Student: The target is a bacterial universal stress protein: MAEIKSILFPTDFTEASLKVIPYAKYLTEKFGAKLTVLFVVEELSKYANFYVPHSALDNLEQELMEHAQKKLTSFIEEHFEDFPVEPLVRRGEIAEEIAKVAEEKETGLILMATHGRKGLEKILIGSVTERVIKIAPCPVMTINPFRVKK

The starting design is a 93-residue minibinder: SILQTLIIILEFLKLQDTNGDAKDMIKYQESLLKMKKNGKSKKEIKKYEDKYGDDAMEKLMKKKKEAKEKGESEILFERFELLNRIIIFYLLN

Modelled complex:
């Protein structure tokens, strides 16, 4: 029998991602689970070349990691007030890091929006979400942020 | 500075866009970075992004789809998409 003891909510801080929050809170309480809120900072290795110095990319990645930590802290304070969550910031390829964290945390359920960006509504499912569904070590529940009620 | 690094990355990608396929995205990203460089507020930059961002992305995706249909590389488009996410995150979050 599958028991859900932990839930993973990967966010990109978009309005679409906010629509997942009510479901994350509800299901976490319903299962008596632990909720992890994850943000992944993308690696910049694909910009590395002799024209763009490696040290500049390393500095940018470090600054993005520091910024992401502060943003996640404020995001949790704003949207999860008095709701216990574990904040987590990772760096890597987004879908791969989501799957990796799910494995590490023994995640029983991943909650994601179908799309991370408003202007891509014509695409049935976002590329990150599609990839996560294919590689995740557990069930993935998707929310269409443009169809759910407030 | 982070802003200078982003400007350099954009200049590098402009040199790679020999076909002009990313012309509208380049103009959009240059405008965002110029607004930040000129001290525009986060609110002013957000208003610009709200007005023009979806259009710029839609045009880039159309050119990406056309390249895919011709069997051409999509790598340059993916680099502009990544840069766009970084710029938006840095300027508005």
């Amino acid at each position: 029998m599958a028991e859900i003891k932990s839930i993973l909510f990967p966010t990109d801080f978009t309005e679409a991602s906010l629509k997942v929050i009510p479901y994350a809170k509800y299901l976490t309480e319903k299962f008596g689970a632990k909720l992890t809120v994850l943000f992944v900072v993308e690696e910049l290795s694909k910009y590395a070349n002799f024209y763009v110095p490696h040290s500049a990319l390393d500095n940018l990645e470090q600054e993005l990691m520091e910024h992401a930590q502060k943003k996640l802290t404020s995001f949790i304070e704003e949207h999860f007030e008095d709701f216990p969550v574990e904040p987590l910031v990772r760096r890597g390829e987004i879908a791969e890091e989501i799957a990796k964290v799910a494995e590490e945390k023994e995640t029983g359920l991943i909650l994601m929006a179908t799309h991370g960006r408003k202007g891509l509504e014509k695409i049935l499912i976002g590329s990150v979400t599609e990839r996560v569904i294919k590689i995740a070590p557990c069930p993935v529940m998707t929310i269409n942020p443009f169809r759910v009620k407030k | 500075s982070i802003l200078q690094t982003l400007i350099i990355i954009l200049e590098f990608l402009k040199l790679q866009d020999t076909n002009g396929d990313a012309k509208d995205m380049i103009k959009y990203q240059e405008s965002l970075l110029k607004m930040k460089k000129n001290g525009k507020s986060k609110k002013e930059i957000k208003k610009y992004e709200d007005k023009y961002g979806d259009d710029a992305m839609e045009k880039l995706m159309k050119k990406k789809k056309e390249a895919k249909e011709k069997g051409e590389s999509e790598i340059l488009f993916e680099r502009f998409e990544l840069l766009n996410r970084i710029i938006i995150f840095y300027l508005l979050n």

Where do they meet?

Tutor: The binder's helix 4 lies against target F13, F39, E42, K46, Y47 and L64, among others. Helix 1 covers target residues from Y47 to E63, and helix 3 reaches the target loop around R117. All structures and binding outcomes here are computed, with no experiments behind them.

Student: Binder I86, in helix 4, rests against target L44 and L64. Is the swap I86M worth it?

Tutor: Probably not; binding is predicted to fall. Methionine keeps L44 but loses L64, so branched isoleucine may fill this space better. The starting design remains the current lead.

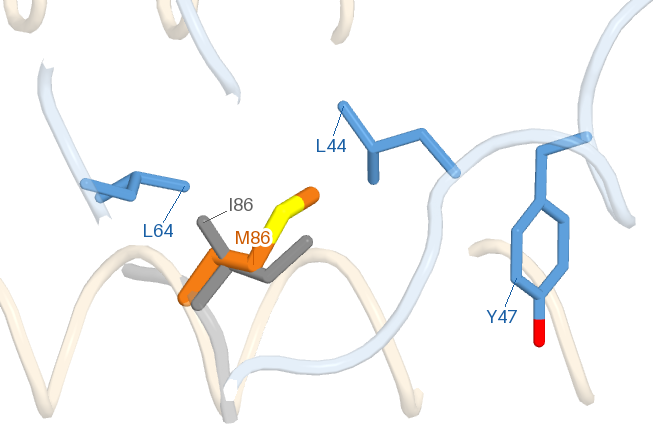
I86M near target L44, Y47 and L64, with the old side chain gray, the new one orange and target residues blue. Each close-up shows one of several predicted models, with close polar atoms joined by dashes; the description keeps to bonds found in a majority of the models.

Student: On the same helix, F89 nestles among target F13, F39, L64, H67 and A68. Does F89S weaken binding?

Tutor: Yes, severely, in the prediction. The mutant can't be placed reliably on the target. Serine presumably leaves a largely hydrophobic pocket empty.

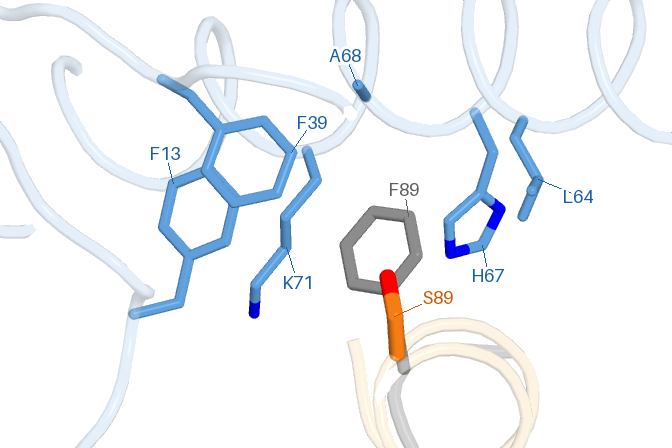
F89S with target F13, F39, L64, H67 and A68.

Student: Binder I2, in helix 1, touches target L60 and E63. Claim: the I2E mutant binds better than the current lead. Agree or disagree?

Tutor: Agree, it's predicted to bind better, so I2E is carried forward. Glutamate keeps both contacts, and binder L6 now meets target L60. That may help, but E2 also puts a negative charge near E63, so the contacts don't fully explain the gain.

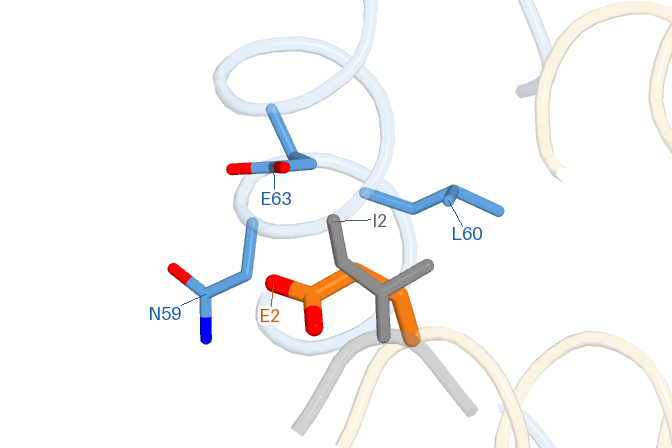
I2E with target N59, L60 and E63.

Student: In the current lead, F12 of helix 1 leans on target N49. What's the effect of F12S?

Tutor: Positive, as modelled, and the swap is kept. Serine hydrogen-bonds to N49 and touches target Y51. A small polar side chain seems to suit this loop better than a bulky ring.

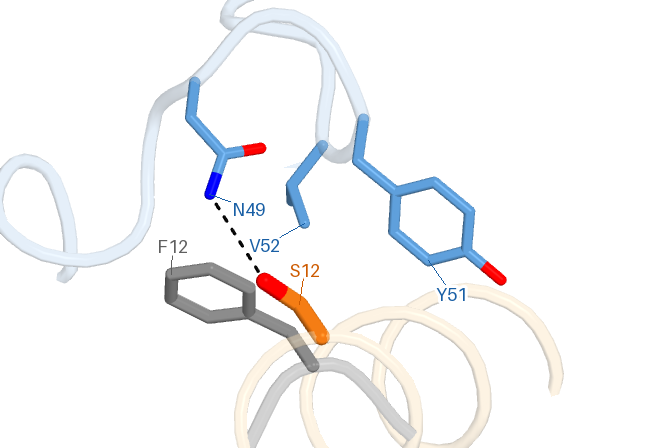
F12S with target N49, Y51 and V52.

Student: G53, in binder helix 3, only grazes target R117. If the current lead acquires G53I, which way does binding move?

Tutor: Steeply downward, the prediction says, and no dependable bound arrangement emerges. There may be no room for a branched side chain where glycine sits.

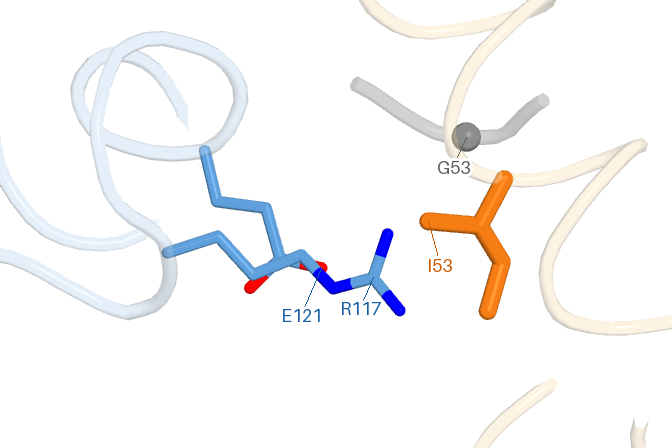
G53I with target R117 and E121.

Student: Binder S12 has that hydrogen bond to target N49 and contact with Y51. Does the S12L mutant hold on as well?

Tutor: No, it's expected to hold on far less well. Leucine touches target Y51 and V52 but can't make the hydrogen bond. Binder I9 trades target L57 for V52, and helix 3 adds contacts. As with phenylalanine, a large nonpolar group seems a poor substitute for serine's hydroxyl.

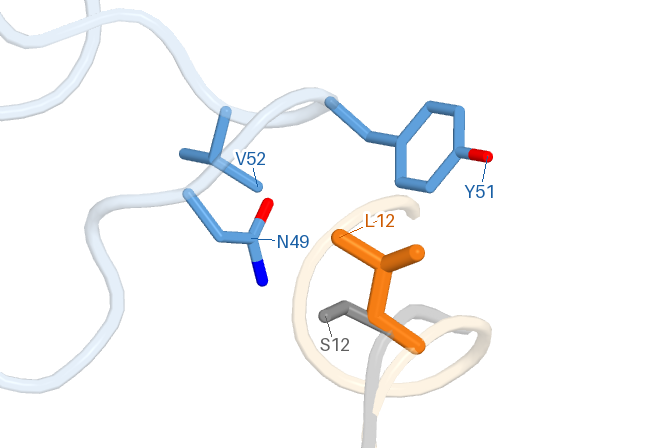
S12L with target N49, Y51 and V52.

Student: Back to binder F89, in the pocket lined by target F13, F39 and L64. I'm thinking about F89Y. Worth it?

Tutor: Probably not; a large drop in binding is predicted, with no trustworthy placement of the mutant. Tyrosine adds only a hydroxyl, which suggests the pocket is too tight or too nonpolar to take it.

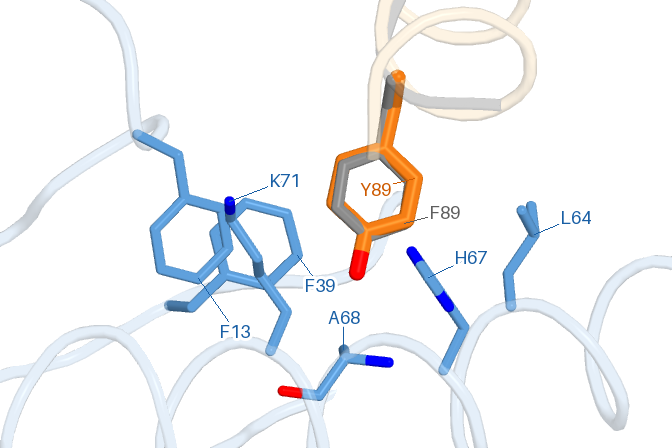
F89Y laid onto the earlier design's pose, with target F13, F39, L64, H67 and A68.

Student: N93 ends the binder, touching target F13 and K71, with a backbone hydrogen bond to H67. Does N93S weaken binding?

Tutor: No, predicted binding looks unaffected. Serine loses F13 but keeps K71 and the backbone bond, which probably needs no particular side chain. The current lead retains N93.

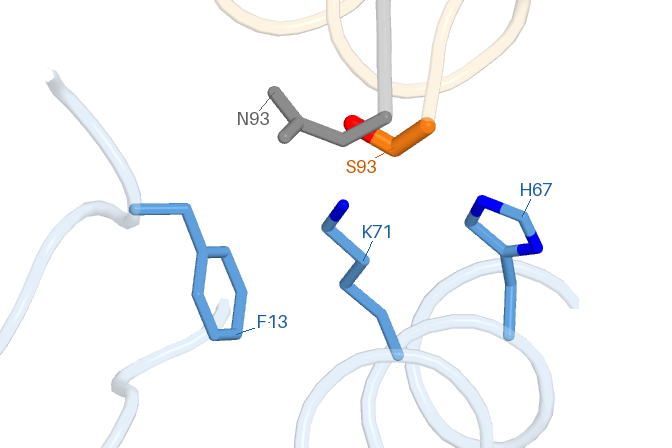
N93S with target F13, H67 and K71.

Student: Take binder F89 again, against target F13, F39, L64, H67 and A68. Claim: F89M makes a better binder. Agree?

Tutor: Disagree; it's computed to bind worse, though less drastically than with serine or tyrosine. Methionine reaches the same residues, and binder I86 and Y90 gain contacts, while N93 loses its bond to target H67. A flexible hydrophobic chain apparently replaces the flat ring only in part.

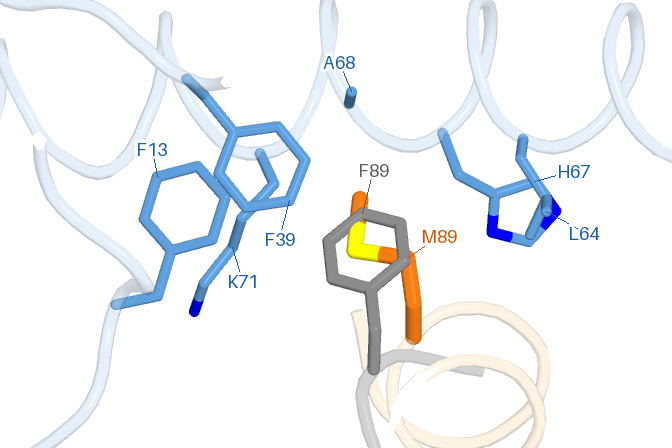
F89M with target F13, F39, L64, H67 and A68.

Student: R85, in binder helix 4, forms a salt bridge with target E42. What does R85H do to binding?

Tutor: Negative, by prediction. Histidine makes no lasting target contact, likely being too short and mostly uncharged. New contacts from binder D54 and N93 don't appear to compensate.

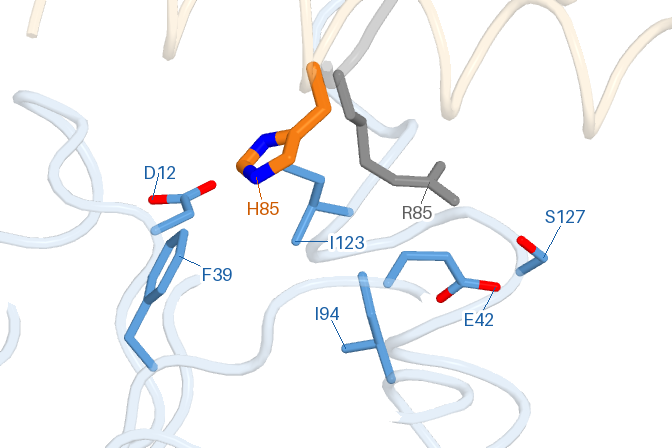
R85H with target F39, E42, I94 and S127.

Student: Binder D54, in helix 3, salt-bridges target R117 and hydrogen-bonds to the backbone of target G119. Suppose the current lead acquires D54E. Where does binding go?

Tutor: Probably nowhere; the prediction is flat, and D54 stays. Glutamate gives up both interactions and rests against target K118. The contacts don't explain why that trade costs nothing.

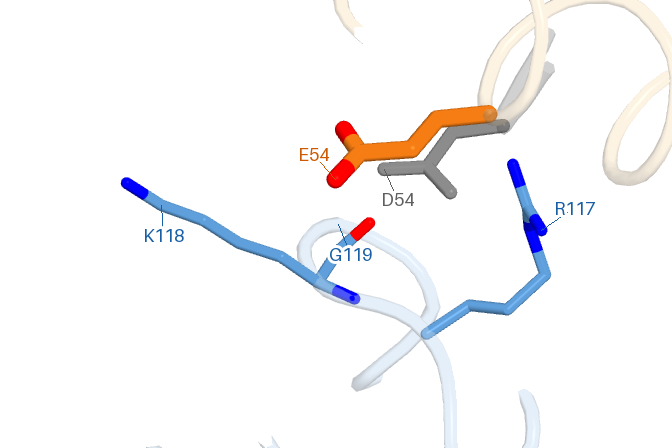
D54E with target R117, K118 and G119.

Student: On that helix, E49 also salt-bridges target R117. Does the E49I mutant grip as well as before?

Tutor: No, its modelled grip is weaker. Isoleucine finds no stable partner on the target, and the missing charge pair is the likely cause.

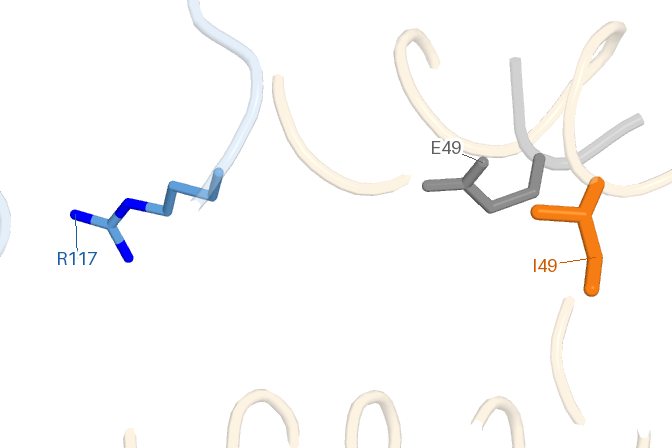
E49I with target R117.

Student: M57, also in binder helix 3, has no consistent target contact. Is M57F worth making?

Tutor: Not for binding; no change is expected, so M57 stays. The ring does reach target R117 and L120, but perhaps lies too loosely on that loop to matter.

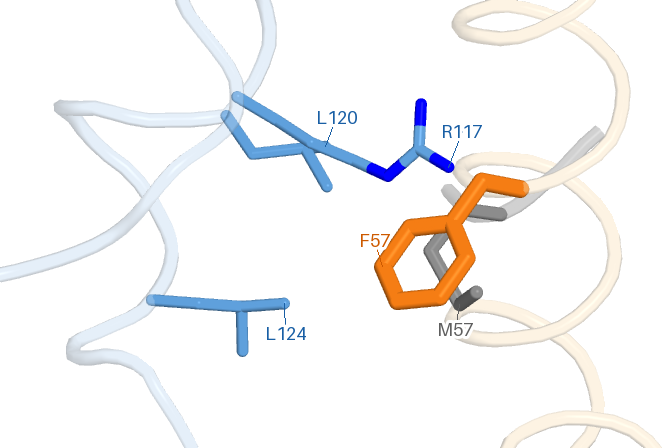
M57F with target R117, L120 and L124.

Student: Binder E81, in helix 4, just brushes target S127. Does E81Q weaken binding?

Tutor: No, computed binding is about the same. Glutamine has no persistent target contact, and there is probably little here to lose. The current lead keeps E81.

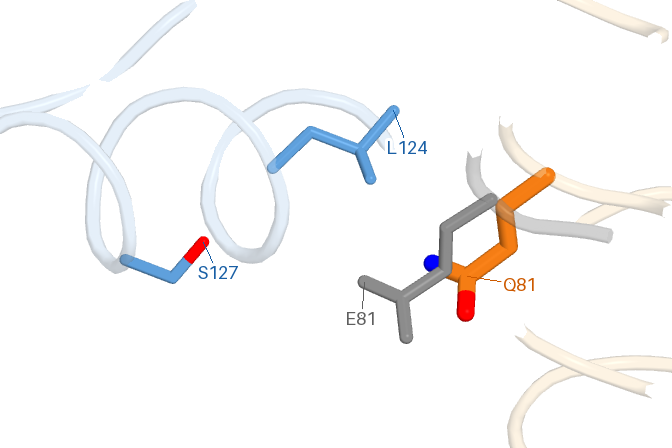
E81Q with target L124 and S127.

Student: L13, in binder helix 1, sits against target Y47. Claim: the L13H mutant beats the current lead. Agree or disagree?

Tutor: Disagree; it's predicted to bind far worse. Histidine still touches Y47, and binder I9 gains target V52, so the contacts alone don't account for it. Burying a polar ring in place of leucine may be costly.

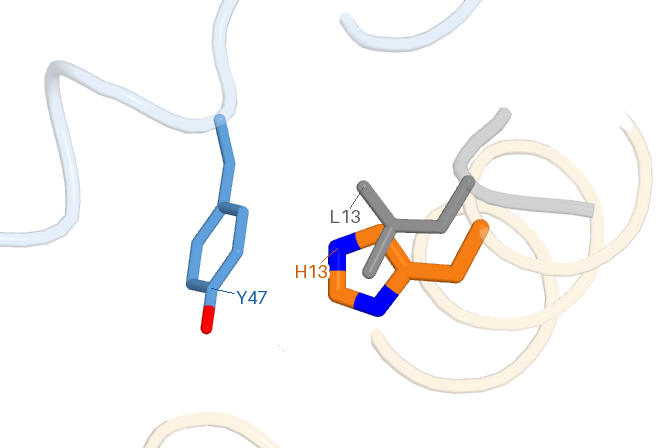
L13H with target Y47.

Student: Binder R79, in helix 4, lies against target K46 and Y47, with hydrogen bonds to K46's backbone and from its own backbone to Y47. A verdict on the effect of R79K?

Tutor: Neutral, as predicted, so R79 stays. Lysine preserves all those interactions, suggesting that either long, positive side chain serves.

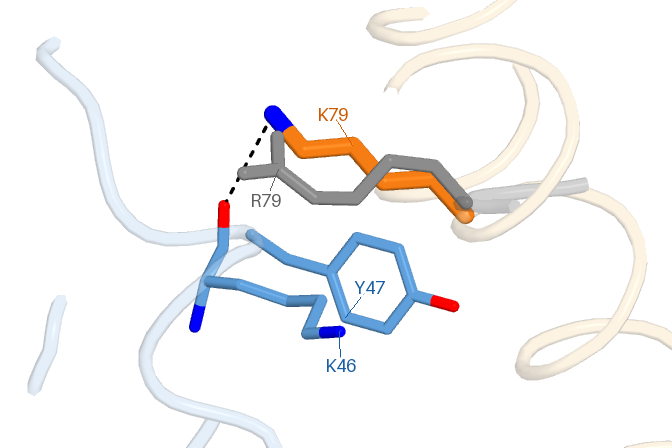
R79K with target K46 and Y47.

Student: T5, in binder helix 1, touches target A56 and L60. Which direction would binding move with T5I?

Tutor: Downward, according to the prediction. Isoleucine touches the same residues, so the contacts offer no clear reason. A greasier side chain doesn't automatically help, even beside nonpolar neighbors.

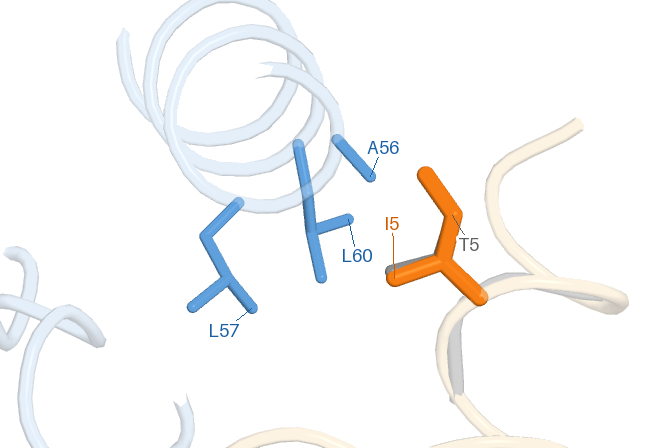
T5I with target A56, L57 and L60.

Student: Binder L82, in helix 4, presses against target E42, K46 and Y47. Does the L82S mutant still hold on as well?

Tutor: Yes, and far better, in the prediction, so the swap is kept. Serine hydrogen-bonds to E42, K46 and Y47. Binder E81 also gains a hydrogen bond to target S127, and I86 now touches target E42. The hydroxyl probably satisfies polar groups that leucine merely covers, and its small size may let the helix settle closer.

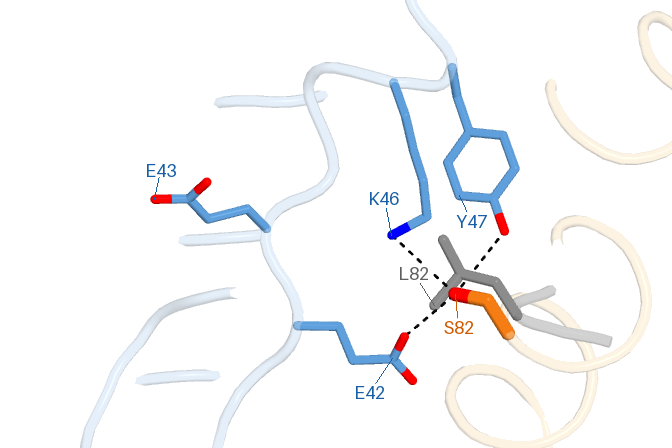
L82S with target E42, E43, K46 and Y47.

Student: Which design comes out best overall?

Tutor: The one carrying I2E, F12S and L82S, predicted to bind far better than the start, with a confidently modelled interface: SELQTLIIILESLKLQDTNGDAKDMIKYQESLLKMKKNGKSKKEIKKYEDKYGDDAMEKLMKKKKEAKEKGESEILFERFESLNRIIIFYLLN

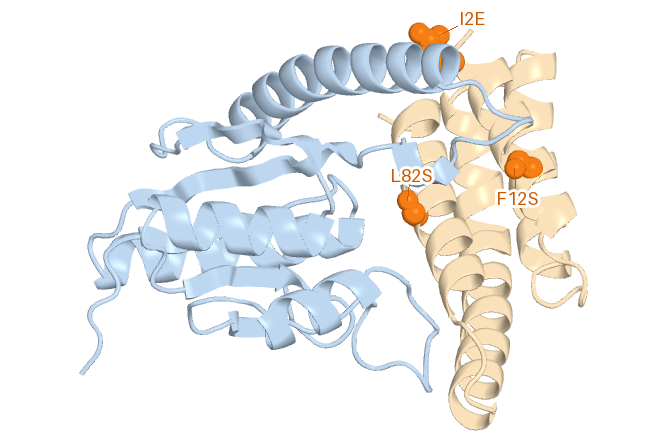
The whole final complex, target pale blue and binder pale orange, with side chains that differ from the start as orange spheres.

Student: So what does this target want from a binder?

Tutor: The predictions favor well-fitted hydrophobic side chains alongside small polar ones. On the binder, that means phenylalanine at 89 in the pocket by target F13 and F39, isoleucine at 86 against target L44, and leucine at 13 against target Y47. Serine is favored at 82, bonding to target E42, K46 and Y47, and at 12, bonding to target N49. The predictions also favor keeping the salt bridges from binder R85 to target E42 and from binder E49 to target R117. For less clear reasons, they prefer glutamate at 2 and threonine at 5 over isoleucine.

Binder positions 54, 57, 79, 81 and 93 each tolerate the one swap tried, without predicted gain. What the predictions argue against is bulk at 53, large nonpolar groups at 12 or 82, histidine at 13, and replacing the plain ring at 89, even with tyrosine.